The target was a bacterial phosphohistidine phosphatase, an enzyme that removes phosphate from histidine. Its site for the binder combined helices, loops and one strand residue.

Target sequence: MKTLTVVRHAKSSWNTDDNDHDRPLNKRGLNAASKVGAEIMRRGLIPDRIISSTAVRAATTAKLIANEISYDLSIIEYISELYLADISDYEKVISNTEEISGIENLMVVSHNPGSHELCHYLVNDCDIEDFITCAVASINLEIEFWGEINQGVGKLADFFTPHDL

Starting nanobody, numbered sequentially rather than by an antibody scheme: EVQLVESGGGVVQPGGSLRLSCAASGFTVSDYDMSWVRQAPGKGPEWVSSILSHGGATLYADSVKGRFTISRDNSKNTLYLQMNSLRPEDTALYYCARDNVNPPGGPFDVSSQGTLVTVSS

The predicted pose of the binder on its target:
Amino acid sequence: MKTLTVVRHAKSSWNTDDNDHDRPLNKRGLNAASKVGAEIMRRGLIPDRIISSTAVRAATTAKLIANEISYDLSIIEYISELYLADISDYEKVISNTEEISGIENLMVVSHNPGSHELCHYLVNDCDIEDFITCAVASINLEIEFWGEINQGVGKLADFFTPHDL
Amino acid sequence: EVQLVESGGGVVQPGGSLRLSCAASGFTVSDYDMSWVRQAPGKGPEWVSSILSHGGATLYADSVKGRFTISRDNSKNTLYLQMNSLRPEDTALYYCARDNVNPPGGPFDVSSQGTLVTVSS
């Protein structure tokens, strides 16, 4: 059994001249990401590997979470295909997870609508209504190998948002 | 051209202190997430500390929390690492690095050459 933790980046700023990819977190987003990271630690949802979109808002969310869970920031993997990823992009990236590394718990930090859609794709009759910024979904996948990721193979194990904290 | 030049390494006894400096040229330090990384003899690189460009949050590896302080001086375009209560296991080559989140696939896109810190009793 594998576990996938899906995280939508925290709240970003619209008050800059940056293009979309480089748009930063706002102050509320910075605070929420740290609080969510502490909650991930408290719930024991510690990943073996963190992968993130290259977008600044996703990368910063990943770093703040990583720091709270004592995950080495230098080994976070940034993957350009996770920027505004759709289901096809997620399947390709996740299925390429190396089995030799012994990764059983993978965290993906990325964007909506892709994060919301991914959860509903993996979990039949998923009851997540609003995948808000910095929401966290833990999904238990009934697979032996990451290459087996497919529609309906998951069960939602946990879900929380910054509003729950 | 983009460069990072570090200084401040040396030999100290356990419990001692050192301050590392990392002067940046060709870019503005405050525009990037900046990190200190160390590599002990015979080991791979170990992330030590970061200071984030937006919000100025400071992040630390558990092994150095409470002993090390990262900071920056924007007027000097310089990153610092204040290292207190040094232990023999802090012996390593220390280098500063600019975070490479914009170029995918690597941990850092620019790094300094490194300054040796030796903590010996």

All structures and binding outcomes here were computed, not measured.

At the start, binder D33 and D99 formed salt bridges with K63 on a target helix. Binder V101 rested on target A59 and the strand residue Y78, while binder H54, W47 and F108 met target loop residues P24, L73 and S74, respectively.

The first mutant, A57V/P107Y, changed binder residues that grazed target L64 and S74, respectively. The model suggested much higher affinity, and this became the current lead. V57 settled against target L30 and Y107 against target S74 and Y78, although binder L52 lost its packing on target L64. The larger side chains probably buried more surface, but neither was tested alone.

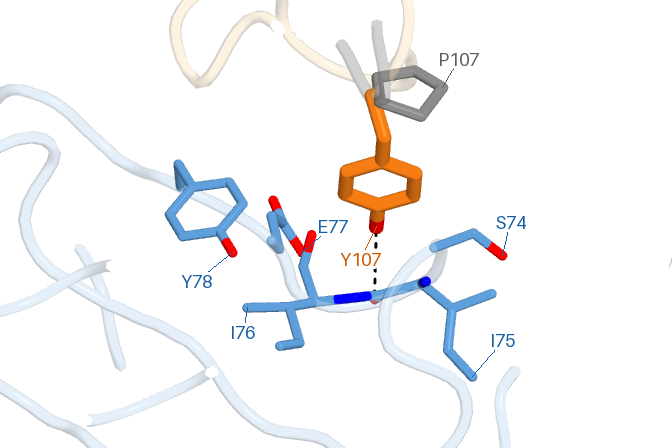
Binder P107Y beside target S74 and Y78, with the old side chain gray, the new one orange and target residues blue. Dashes in these pictures mark polar contacts in a single prediction; the discussion ignores those that don't recur across predictions.

D99Y/Y107F replaced a salt-bridge partner of target K63 and the tyrosine lying on target S74 and Y78. In the prediction, the binder became far less sticky. Y99 leaned on target K63 and Y78, while F107 held no stable contact. Aromatic packing may have been a poor substitute for a charge pair.

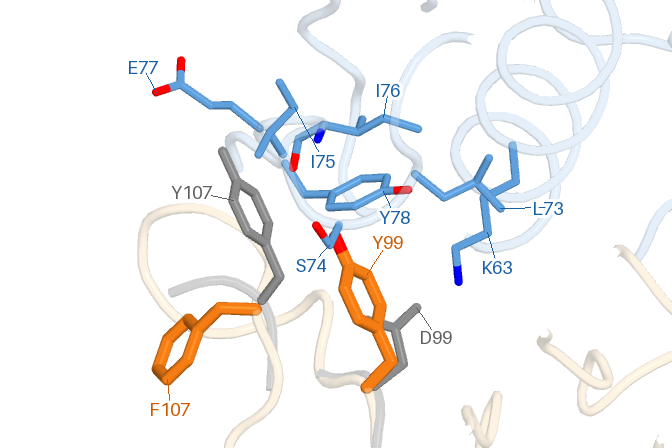
Binder D99Y/Y107F near target K63, S74 and Y78.

D33W/V101K altered the other partner of target K63 and a valine resting on target Y78. The mutant was expected to bind far less potently than the current lead. It could not be placed reliably, so its contacts were unknown. Removing an acid and adding a positive charge near a target lysine plausibly hurt.

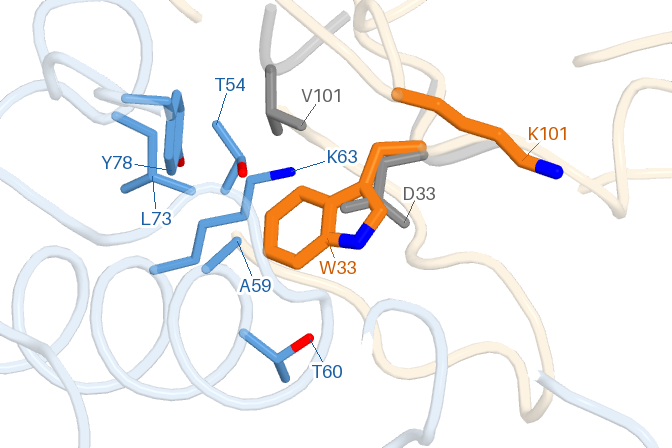
Binder D33W/V101K overlaid on the lead's pose, near target K63 and Y78.

S50F/L59Y/Y107F changed a serine brushing target L73, a leucine against target K63, N67 and L73, and the tyrosine on target S74 and Y78. Predicted binding went down sharply. No dependable arrangement emerged, perhaps because two added rings crowded the surface around target L73.

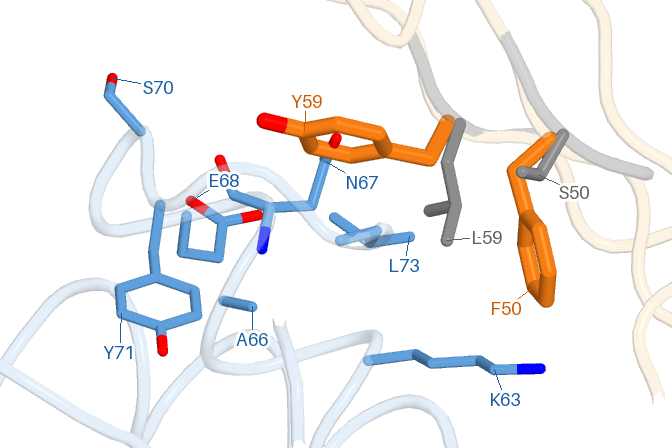
Binder S50F/L59Y overlaid on the lead's pose, near target K63, N67 and L73.

L52D/H54G replaced a leucine skimming target T60 and K63 and the histidine on target P24. The computed verdict was a large impairment. The binder's position was uncertain, but glycine offers no ring to lay against proline, and aspartate is costly to shield from water.

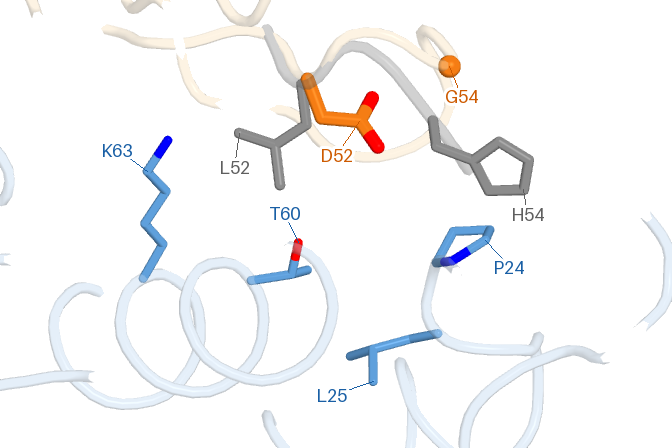
Binder L52D/H54G overlaid on the lead's pose, near target P24, T60 and K63.

D33W/F108L changed an aspartate paired with target K63 and the phenylalanine on target S74. The model left affinity far below the current lead's and gave no trustworthy pose. Losing the salt bridge was again a suspect, though the missing ring at binder position 108 could also have mattered.

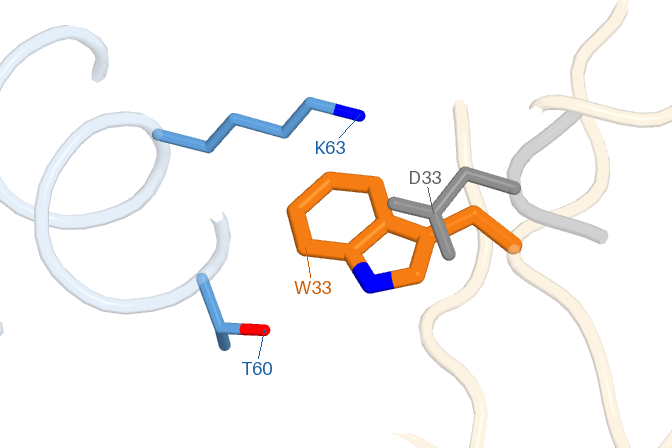
Binder D33W near target T60 and K63.

Y107P/F108Y restored proline where tyrosine had touched target S74 and Y78, and added a hydroxyl to the neighbouring ring on target S74. The modelled binder became stickier, making this the current lead, with V57 retained. Both new residues lay against target S74. Binder P103 gained packing on target T54 and Y78, while binder L59 lost it on target L73. The binder's long loop may have seated better, through either change or both.

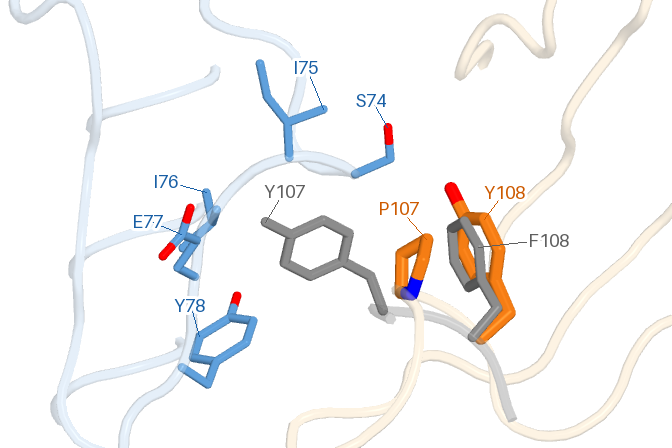
Binder Y107P/F108Y near target S74 and Y78.

D33K/H54N reversed a charge paired with target K63 and replaced the ring on target P24. The mutant was predicted to be a far less potent binder. Its placement was unresolved, although repulsion between the two lysines offered a plausible reason.

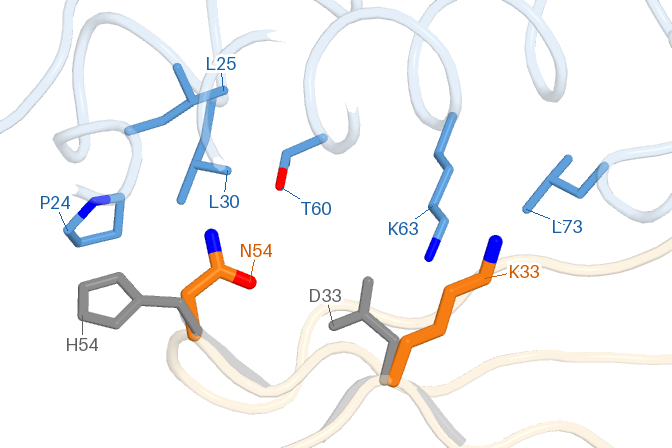
Binder D33K/H54N overlaid on the lead's pose, near target P24 and K63.

L52Y/V57Q/V101M changed a leucine lightly touching target T60, K63 and L64, along with the valines on target L30 and Y78. Computed binding fell steeply, and no reliable contacts could be read. Longer side chains may have fitted poorly, and polar glutamine seemed an unlikely match for target L30.

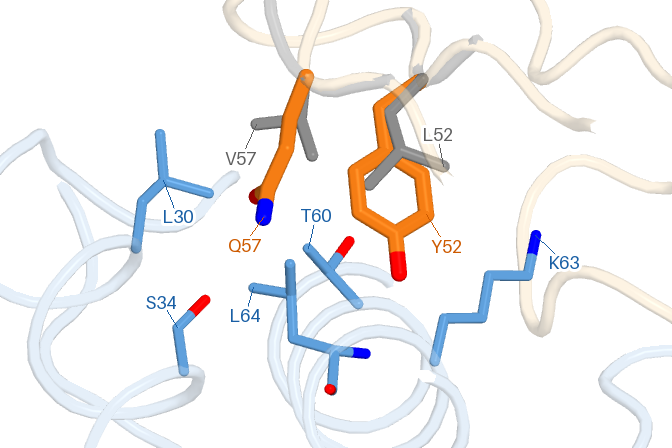
Binder L52Y/V57Q overlaid on the lead's pose, near target L30, T60 and L64.

L52I/P107A moved the branch point of that same leucine and replaced the proline on target S74. The prediction was an impairment, though a milder one. I52 only grazed target T60 and K63, A107 only grazed target S74, and binder P103 no longer packed against target Y78. Proline's rigidity may have been helping to position the loop.

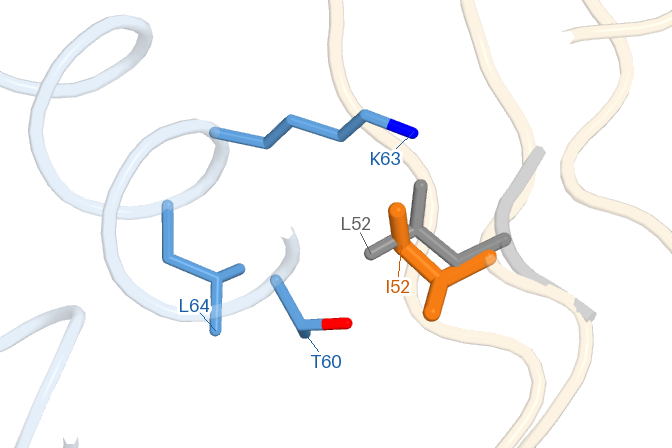
Binder L52I near target T60, K63 and L64.

V101P/N102L/P103F rewrote three consecutive binder residues: V101 had touched target Y78, N102 had lacked a steady partner, and P103 had touched target T54 and Y78. The model suggested higher affinity, and all three changes entered the current lead. P101 now covered target T54 and Y78, L102 reached target H21 and T54, and F103 made no lasting contact. Binder W47 also gained a backbone hydrogen bond to target D72. The gain probably reflected broader nonpolar packing, though no change was isolated.

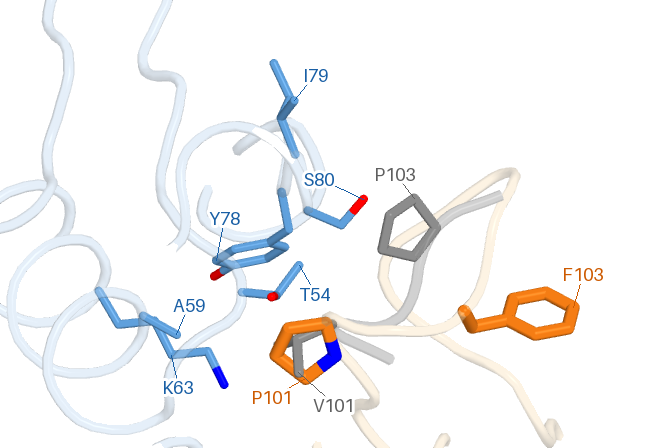
Binder V101P/P103F near target T54 and Y78.

D33E/L102H lengthened an acid paired with target K63 and replaced the leucine on target H21 and T54. The binder came out far less sticky in the model, with no credible pose. Since the negative charge survived, the cause may have been glutamate's extra length, histidine's polarity or both.

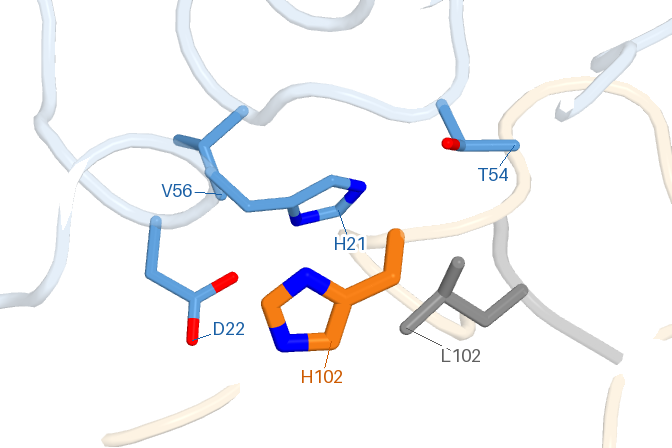
Binder L102H overlaid on the lead's pose, near target H21 and T54.

L59H/L102T exchanged two leucines, one on target K63 and N67, the other on target H21 and T54. Expected binding potency was far below the current lead's. The binding geometry was unclear, but these more polar residues may have packed less well, since even polar target side chains present carbon surfaces that suit leucine.

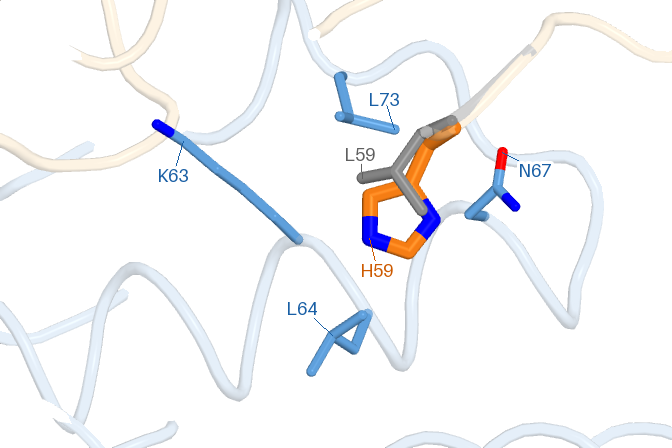
Binder L59H overlaid on the lead's pose, near target K63 and N67.

D33S/Y108R changed an aspartate bridging to target K63 and the tyrosine on target S74. Predicted binding dropped greatly, and the model settled on no clear orientation. Serine cannot form a salt bridge, and arginine may have added unwelcome positive charge.

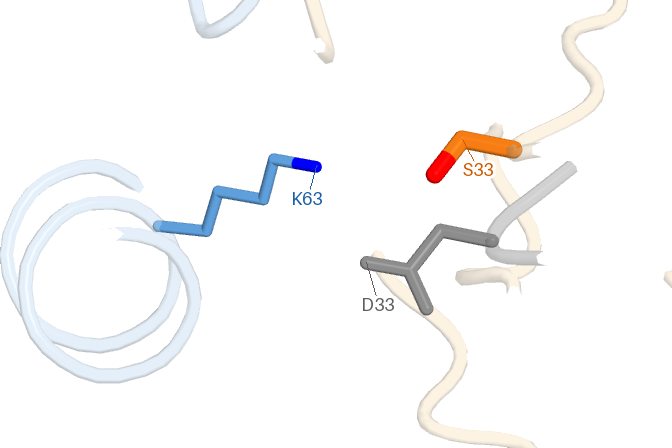
Binder D33S beside target K63.

G55S/L59I altered a glycine just reaching target L30 and the leucine on target K63 and N67. The calculation indicated a severe impairment. Without a dependable pose, contacts could not explain why such modest changes cost so much.

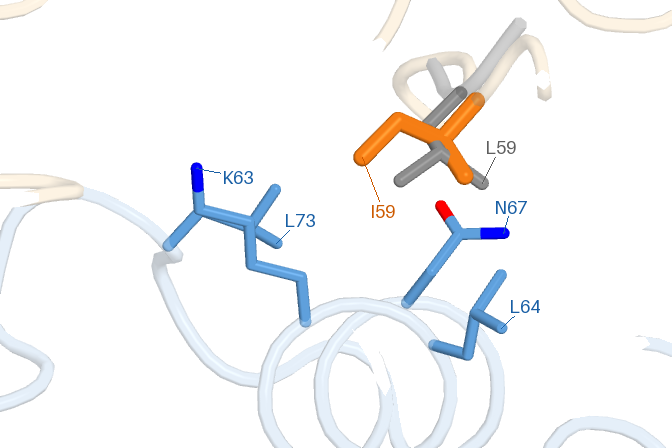
Binder L59I overlaid on the lead's pose, near target K63, N67 and L73.

G55N/L102N put asparagine in place of both the glycine near target L30 and the leucine on target H21 and T54. The model suggested much lower affinity. Yet N55 rested on target L30, N102 hydrogen-bonded to target H21, and binder P101 gained packing on target A59. These contacts perhaps failed to repay the loss of leucine's nonpolar surface, or binder position 55 may have needed glycine's backbone freedom.

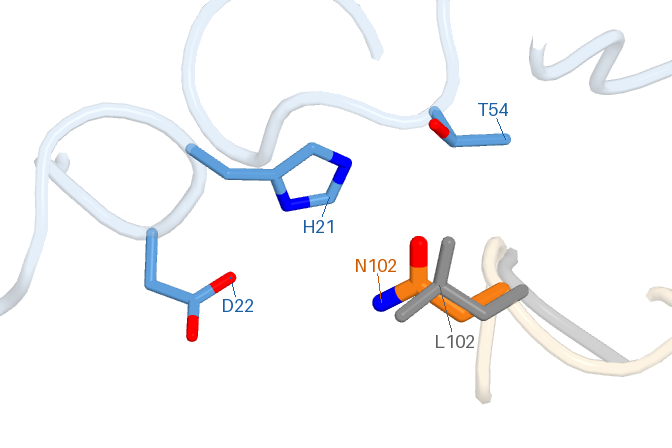
Binder L102N near target H21, D22 and T54.

The best design overall carried A57V/V101P/N102L/P103F/F108Y relative to the start. It was predicted to bind far better, with a confidently modelled interface.

Its sequence: EVQLVESGGGVVQPGGSLRLSCAASGFTVSDYDMSWVRQAPGKGPEWVSSILSHGGVTLYADSVKGRFTISRDNSKNTLYLQMNSLRPEDTALYYCARDNPLFPGGPYDVSSQGTLVTVSS

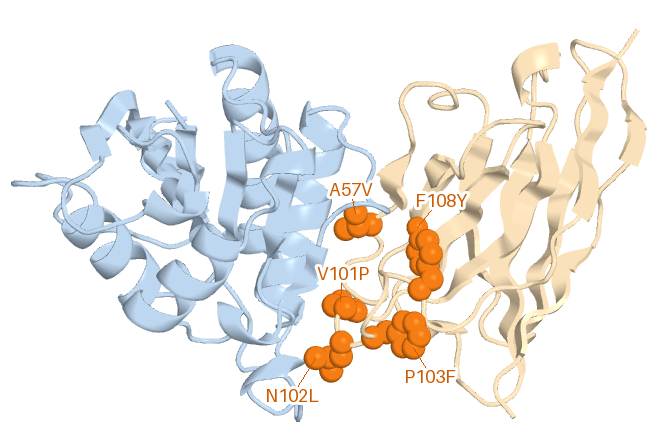
The whole final complex, with the target pale blue, the binder pale orange and side chains that differ from the start as orange spheres.

Against this target, the predictions favored aspartates at binder positions 33 and 99, both paired with target K63. Around them they favored nonpolar side chains: V57 on target L30, L59 on target K63 and N67, P101 on target T54 and Y78, and L102 on target H21 and T54. Binder P107 and Y108 covered target S74, the rings of binder H54 and W47 met target P24 and L73, and binder D62 hydrogen-bonded to target S70.

The predictions disfavored mutants that replaced binder D33, D99, L52, H54, G55 or L59, even conservatively where that was tried, as well as those with polar side chains at 57 or 102 or positive charges at 33, 101 or 108. Because every mutant combined changes, these preferences for single positions remained inferences.